We began with a nanobody of 113 residues that had no dependable predicted position on its target, a bacterial galactosyldiacylglycerol synthase.

Here is the target, possibly just one domain of the enzyme: MIKLKDKDTGLALDSITEEHLKFLVDQLEEESDEDQDYYLNQTTVDLFAAVDGADPALIDVLRKALNGREEMEIVWSRT

And here is the starting binder: EVQLVESGGGVVQPGGSLRLSCVASRIHPHFYISAWYRQTPGNQRDWLATISSKNVAIYADSVKGRFTVSRDNAKNTVYLQMNSLRPEDTALYYCRDNRYRYWGQGTLVTVSS

Backbone model:
Amino acid sequence: MIKLKDKDTGLALDSITEEHLKFLVDQLEEESDEDQDYYLNQTTVDLFAAVDGADPALIDVLRKALNGREEMEIVWSRT
Amino acid sequence: EVQLVESGGGVVQPGGSLRLSCVASRIHPHFYISAWYRQTPGNQRDWLATISSKNVAIYADSVKGRFTVSRDNAKNTVYLQMNSLRPEDTALYYCRDNRYRYWGQGTLVTVSS
Repeated sequence: MIKLKDKDTGLALDSITEEHLKFLVDQLEEESDEDQDYYLNQTTVDLFAAVDGADPALIDVLRKALNGREEMEIVWSRT
Repeated sequence: EVQLVESGGGVVQPGGSLRLSCVASRIHPHFYISAWYRQTPGNQRDWLATISSKNVAIYADSVKGRFTVSRDNAKNTVYLQMNSLRPEDTALYYCRDNRYRYWGQGTLVTVSS
């Protein structure tokens, strides 16, 4: 499982799968092990939702993490 | 540090076209997820379009069908093609990269007869 954390608050967020992480990394065209933090905003999540094959569960996790904010920074780690 | 430079603004007549450019000036020139915004005096920045590194793009309803965002990874440049311009498109236009919270100086687009 991949753990997510809100970098600004330090609070733990919902966990995601390895497949979810691969999806996110594929959108950025980079190796997953080099960058573990990302800006998210509402339009970024909307963009992810528009990709064919996007898992609605991942989209729900990201929108819940934003919690009505326009943007945030997330950090991920493996357990 | 990455600085984003917008260019391509100018004065055009209604119905005209412009193409804006966004170039990263420095270290780590790759764009990740880039977006265009615009702002009129006294108002918030309005989101217009977002494009991923895989060329998946989304648009605000107000510009859908008229504006096209694209990217050229070889030049580390993101573009906004604006067609069928209207006076209400007059604004200062900004690009942003989602990896970092950077705003450029903007490029002014004026649509008037």

All the structures were predicted by computer, and all the outcomes were calculated from their interfaces, so nothing here was measured. Residues are numbered sequentially along each chain, not by an antibody convention.

## Round 1: Ser52 and Arg101

Relative to the starting design, tyrosine in place of Ser52 in CDR2, together with valine in place of Arg101 in CDR3, weakened the predicted association. Neither version settled convincingly on the target, so contacts could not explain the result, and the starting design stayed.

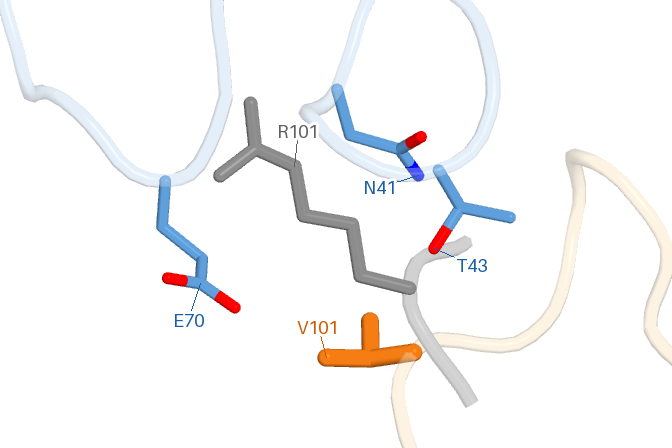
Valine in place of Arg101, with the old binder laid onto the new pose, the old side chain gray, the new one orange, and target Asn41, Thr43 and Glu70 blue. These views use one predicted model apiece and draw its polar contacts as dashes; the text follows the consensus of the predictions, so the two can differ.

## Round 2: Ile58

Our model estimated that proline in place of Ile58, in CDR2, diminished binding. Proline restricts the backbone and may have disturbed the local shape, but the binder's placement was still too uncertain to tell.

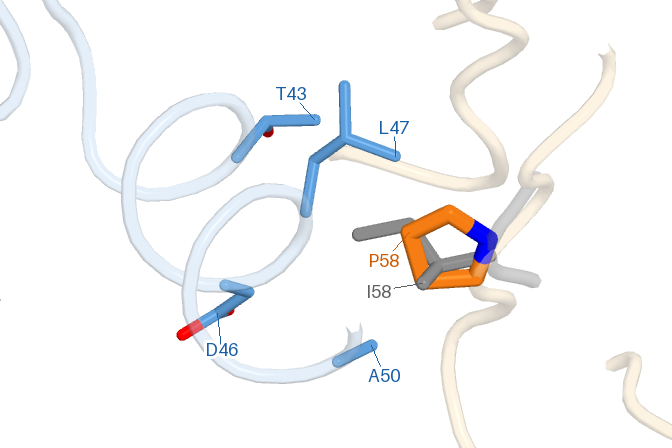
Proline in place of Ile58, with target Thr43, Asp46, Leu47 and Ala50.

## Round 3: Ser52 and Ser53

Asparagine in place of Ser52 and lysine in place of Ser53, both in CDR2, brought a large gain in predicted affinity. The binder now had a well-defined position. Its Asn52 hydrogen-bonded to target Gln27 and rested against Leu47. Its Lys53 lay along target Asp26 and Glu29, forming salt bridges with them and a hydrogen bond to the Asp26 backbone.

A long, positive side chain plausibly suited this acidic patch, although the changes arrived together and we cannot divide the credit. Both were carried forward.

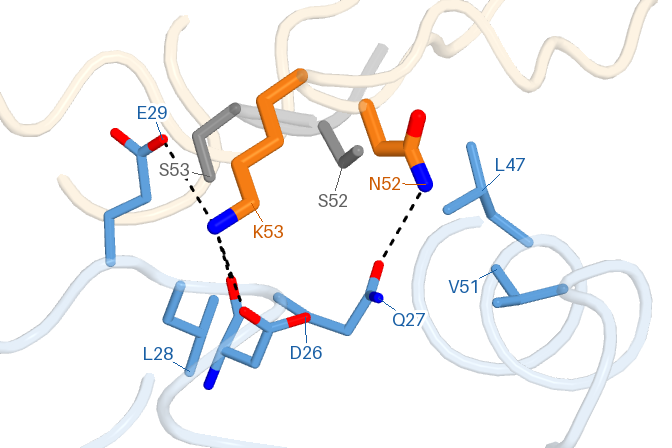
Asparagine in place of Ser52 and lysine in place of Ser53, with target Asp26, Gln27, Glu29 and Leu47.

## Round 4: Ile51

Compared with the best design so far, tryptophan in place of Ile51, in CDR2, weakened the modelled association. Either side chain only grazed target Leu47. Binder Val56 gained contact with target Leu47 and Val51, and binder Arg96 with target Tyr39, but Lys53 lost its bond to the target's Asp26 backbone. The extra bulk may have shifted the loop.

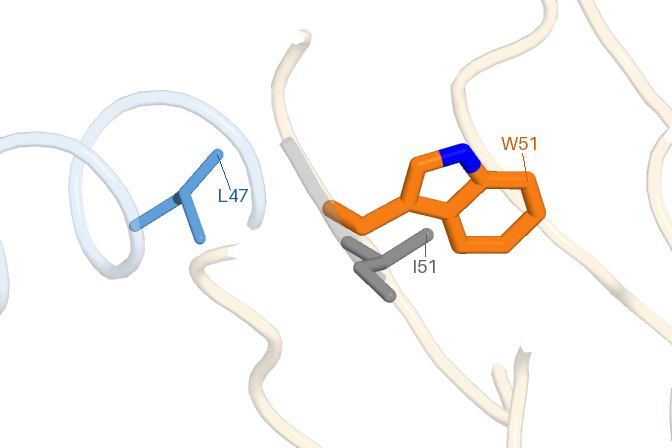
Tryptophan in place of Ile51, with target Leu47.

## Round 5: Asn98

By our model's estimate, serine in place of Asn98, in CDR3, diminished binding. Asparagine had leaned on target Tyr39 and hydrogen-bonded to Thr44, whereas serine hardly reached Tyr39. It was probably too short to do the same work.

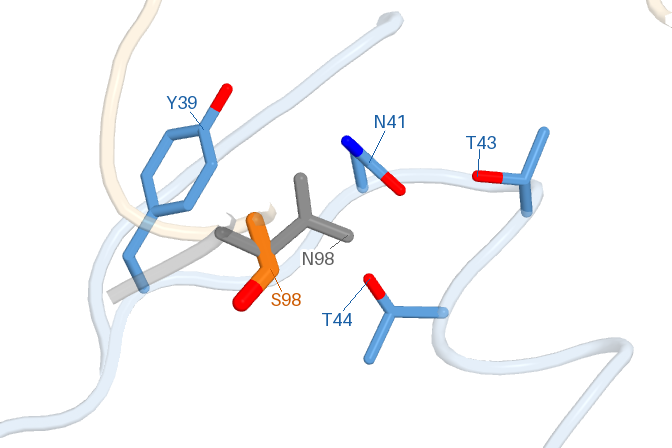
Serine in place of Asn98, with target Tyr39, Asn41 and Thr44.

## Round 6: Arg101

Lysine in place of Arg101 gave a loss in predicted affinity. Arginine had lain against target Tyr39, while lysine only brushed Tyr39 and Glu73. Binder Arg96 picked up contact with that tyrosine, but binder Asn98 lost it, and Lys53 no longer rested on target Asp26. Positive charge alone was apparently not enough here.

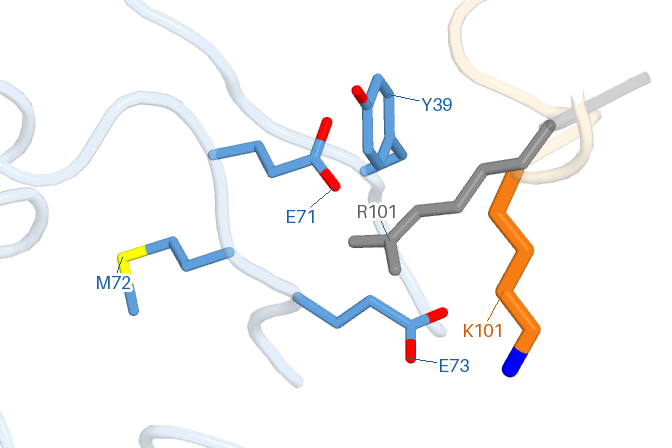
Lysine in place of Arg101, with target Tyr39, Glu71 and Glu73.

## Round 7: Tyr32

Against the best design so far, aspartate in place of Tyr32, in CDR1, weakened the computed association. It kept contact with target Leu28 and Glu29, and traded a hydrogen bond to Glu30 for one to the Glu29 backbone. It also put a negative charge beside Glu29, and that repulsion probably outweighed new contacts from binder His30, Lys53 and Arg99.

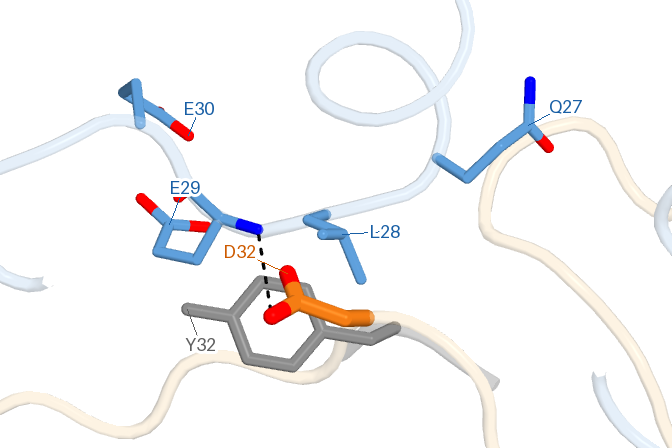
Aspartate in place of Tyr32, with target Leu28, Glu29 and Glu30.

## Round 8: Ile51

Our model estimated that tyrosine in place of Ile51 sharply diminished binding. Isoleucine had scarcely met target Leu47, yet with tyrosine the binder could no longer be placed reliably. Taken with the tryptophan result, this suggested that position 51 supported the shape of CDR2 and tolerated aromatic rings poorly.

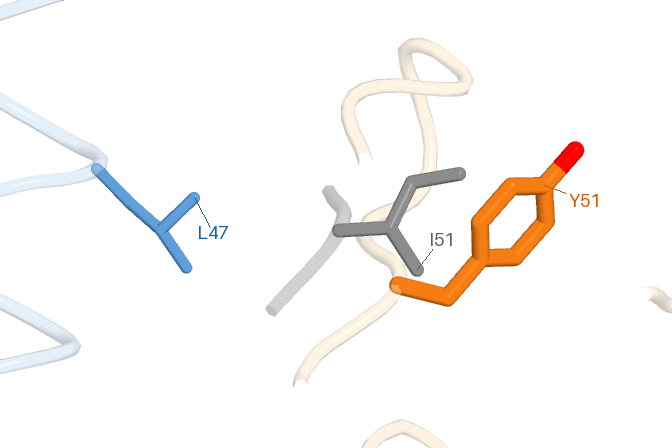
Tyrosine in place of Ile51, with target Leu47.

## Round 9: Asn52

Phenylalanine in place of Asn52 caused a large loss in predicted affinity, and the binder's position again became uncertain. A phenyl ring cannot supply asparagine's hydrogen bond to target Gln27, and it may also have been too big for the space beside Leu47.

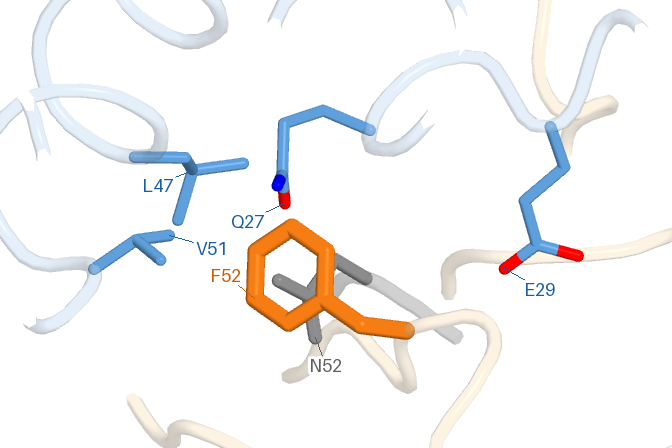
Phenylalanine in place of Asn52, with target Gln27, Glu29, Leu47 and Val51.

## Round 10: Arg101

Relative to the best design so far, glutamine in place of Arg101 left the predicted association about the same. Glutamine stayed against target Tyr39 and added a hydrogen bond to it. At this stage, contact with the ring seemed to matter more than charge, which also fitted the lysine result. Arginine was retained.

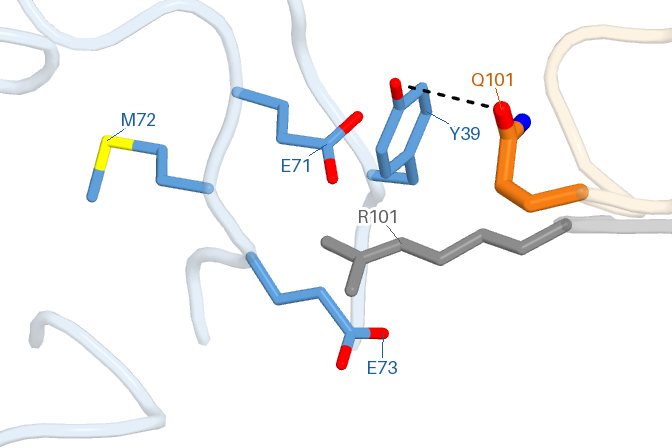
Glutamine in place of Arg101, with target Tyr39, Glu71 and Glu73.

## Round 11: Phe31 and Tyr32

Leucine in place of Phe31 and lysine in place of Tyr32, both in CDR1, were estimated to diminish binding. Position 31 exchanged a faint contact with target Glu29 for one with Glu30. Lysine lay along target Leu28, Glu29 and Glu30, bonding to the Glu29 backbone but giving up tyrosine's bond to Glu30. Binder His30 gained a backbone hydrogen bond to that same Glu30. These exchanges did not clearly explain the loss.

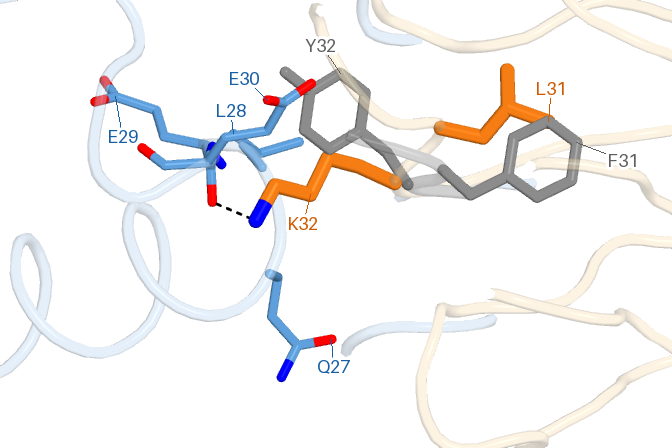
Leucine in place of Phe31 and lysine in place of Tyr32, with target Leu28, Glu29 and Glu30.

## Round 12: His30

With phenylalanine in place of His30, in CDR1, predicted affinity was roughly level. Histidine had only skimmed target Glu29 and Glu30, and phenylalanine made no lasting contact, so there was probably little to lose. Histidine stayed.

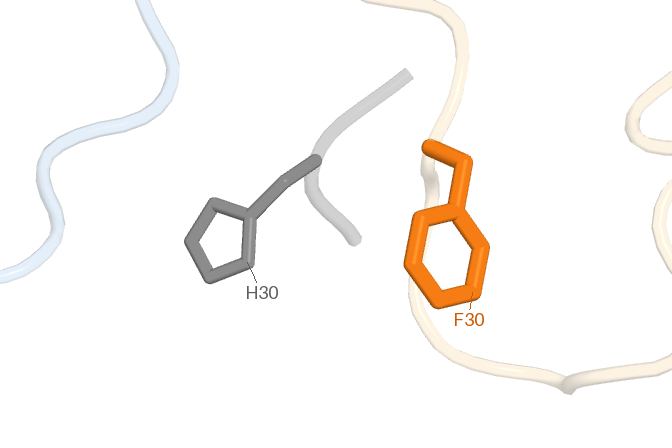
Phenylalanine in place of His30, with the old binder laid onto the new pose and no target residue near enough to draw.

## Round 13: Asn98

Compared with the best design so far, aspartate in place of Asn98 strengthened the predicted association. It gave up asparagine's contacts with target Tyr39 and Thr44 and hydrogen-bonded to Asn41. Binder Lys53 and Arg99 gained bonds to the target backbone at Glu29 and Leu28 respectively, and binder Val56 met target Val51, though Lys53 eased away from target Asp26.

Aspartate is about the size of asparagine but a stronger hydrogen-bond acceptor, and its new partner may have helped seat both loops. This change was carried forward.

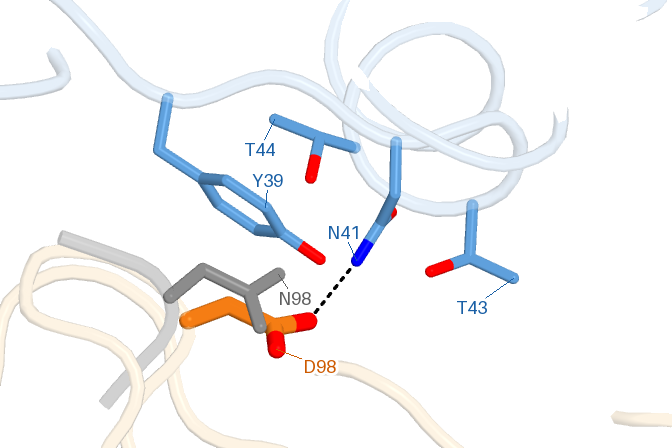
Aspartate in place of Asn98, with target Tyr39, Asn41 and Thr44.

## Round 14: Arg101

Our model estimated that proline in place of Arg101 diminished binding. By now arginine formed a salt bridge with target Glu73 as well as touching Tyr39, and proline kept only the tyrosine contact. Other contacts came and went, including a new salt bridge from binder Arg96 to target Glu71, but the gains apparently did not compensate.

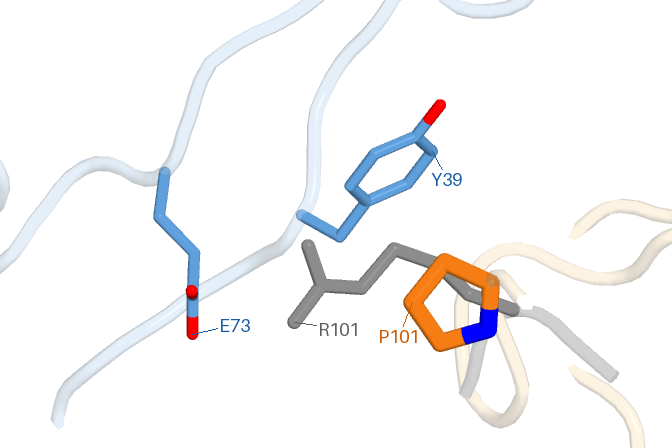
Proline in place of Arg101, with target Tyr39 and Glu73.

## Round 15: Tyr32

Proline in place of Tyr32 produced a gain in predicted affinity. Proline touched only target Leu28, dropping tyrosine's contacts with Glu29 and Glu30. Over in CDR3, however, Arg99 gained a hydrogen bond to the target's Asp37 backbone, and Tyr100 gained one to target Asp35.

A compact, rigid, uncharged residue may have let the neighbouring loop settle more closely, so a position could help while touching less. Proline was carried forward.

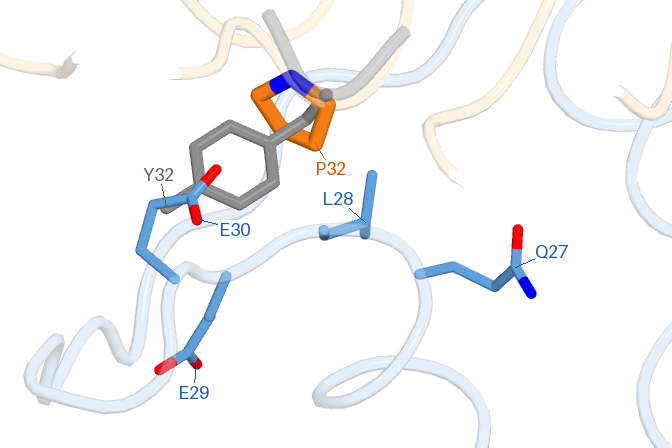
Proline in place of Tyr32, with target Leu28, Glu29 and Glu30.

## Round 16: Ala57 and Arg101

Against the best design so far, serine in place of Ala57, in CDR2, with proline in place of Arg101, greatly weakened the modelled association. Serine added only a glancing contact with target Leu47. Proline lost the salt bridge to target Glu73, and binder Arg99 lost interactions with target Asp35, Asp37 and Tyr38. This round alone could not separate the two changes.

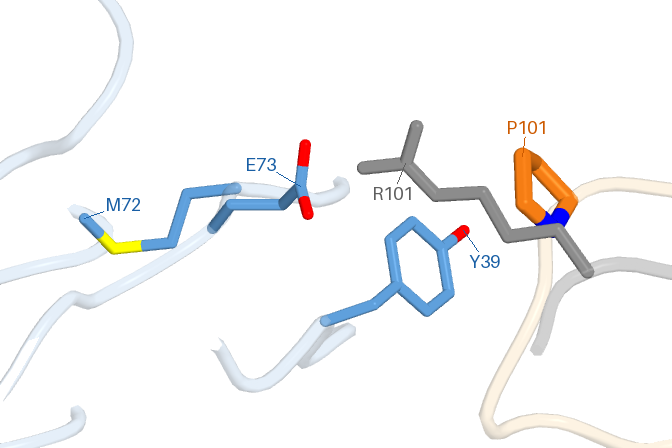
Proline in place of Arg101, with target Tyr39, Met72 and Glu73.

## Round 17: Arg101

On its own, proline in place of Arg101 was estimated to diminish binding severely, so a large loss did not require the serine. The bridge to target Glu73 went again, as did binder Arg96's bond to target Tyr39 and binder Arg99's links to target Asp35 and Asp37. The cost exceeded that in round 14, perhaps because more now depended on the shape of CDR3.

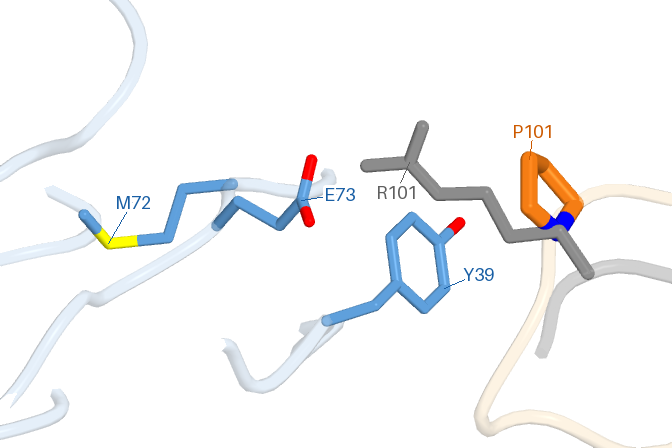
Proline in place of Arg101, shown with target Tyr39, Met72 and Glu73.

## Round 18: Asp98

Histidine in place of Asp98 led to a large loss in predicted affinity. Histidine rested on target Tyr39 but lacked the bond to Asn41. Although binder Ile33 reached target Phe48, Lys53 lost its bond to the target's Glu29 backbone, and Arg99 came away from target Leu28 and Tyr38. The larger ring probably upset an arrangement that aspartate had supported.

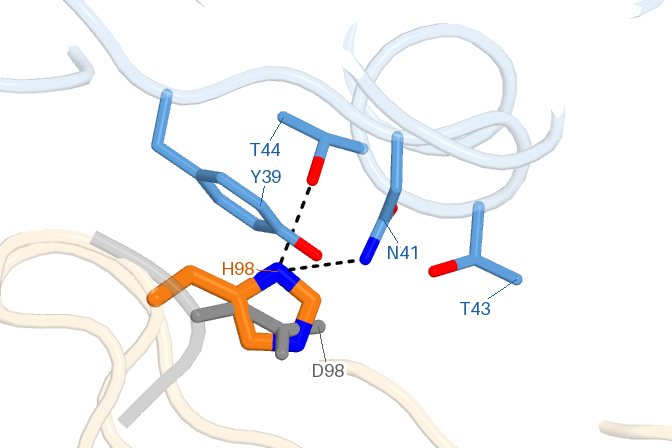
Histidine in place of Asp98, with target Tyr39, Asn41 and Thr44.

## Round 19: Val56 and Arg101

Relative to the best design so far, threonine in place of Val56, in CDR2, with proline in place of Arg101, greatly weakened the predicted association. Threonine, similar in shape to valine, still sat against target Ala50 and Val51. The salt bridges to target Glu73 and Asp35 disappeared, along with hydrogen bonds from binder Lys53 and Arg96. Proline alone had already been very costly, so threonine's own effect remained unknown.

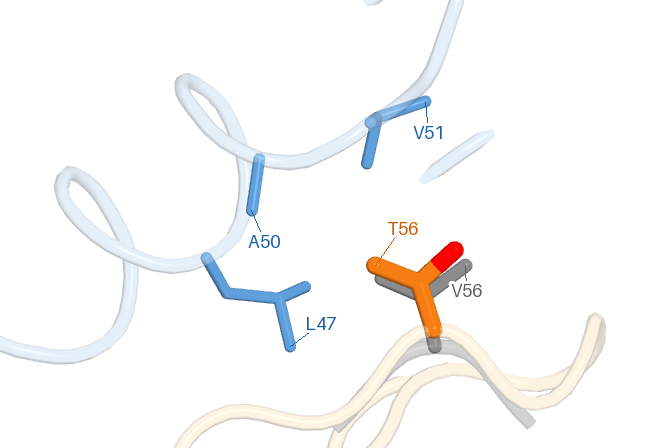
Threonine in place of Val56, with target Leu47, Ala50 and Val51.

## What this target wants from a binder

The best design overall came from round 15, with proline in place of Tyr32, asparagine in place of Ser52, lysine in place of Ser53 and aspartate in place of Asn98. Its predicted binding was far better than at the start, and its interface was modelled with confidence.

Here is its sequence: EVQLVESGGGVVQPGGSLRLSCVASRIHPHFPISAWYRQTPGNQRDWLATINKKNVAIYADSVKGRFTVSRDNAKNTVYLQMNSLRPEDTALYYCRDDRYRYWGQGTLVTVSS

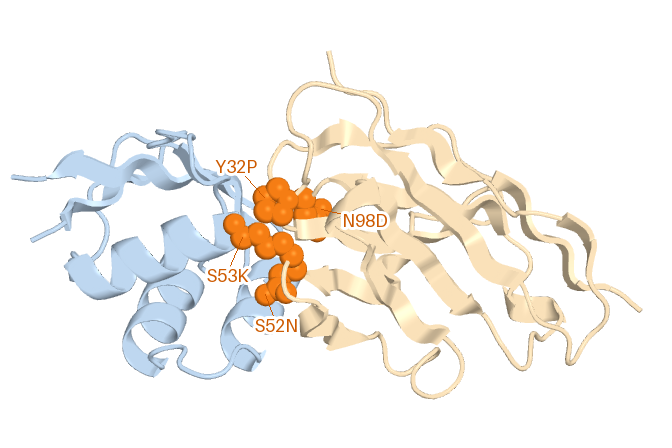
The whole final complex, with the target pale blue, the binder pale orange and the side chains that differ from the start as orange spheres.

In CDR2, the predictions favored a small amide at 52, bonding to target Gln27, paired with lysine at 53, which ended up bonded to the backbone of the target's acidic Asp26 and Glu29. Around them, binder Thr50, Val56, Ile58 and framework Trp47 covered the target surface from Thr43 to Val51.

In CDR3, they favored aspartate at 98, facing target Asn41, and arginine at 101, spanning target Tyr39 and Glu73. Glutamine matched that arginine, but was tried only before the salt bridge appeared. Binder Arg96 bonded to target Tyr39, and binder Arg99 and Tyr100 engaged target Asp35, with Arg99 also reaching Leu28, Asp37 and Tyr38. Those binder positions were never varied. In CDR1, the preference was for compact, uncharged proline at 32, against target Leu28.

The predictions argued against aromatic rings at 51 or 52, a negative charge at 32, serine or histidine at 98, and lysine or proline at 101. Overall, they favored positive charges and well-placed hydrogen bonds on this acidic surface, from side chains that let the neighbouring loops keep their own contacts.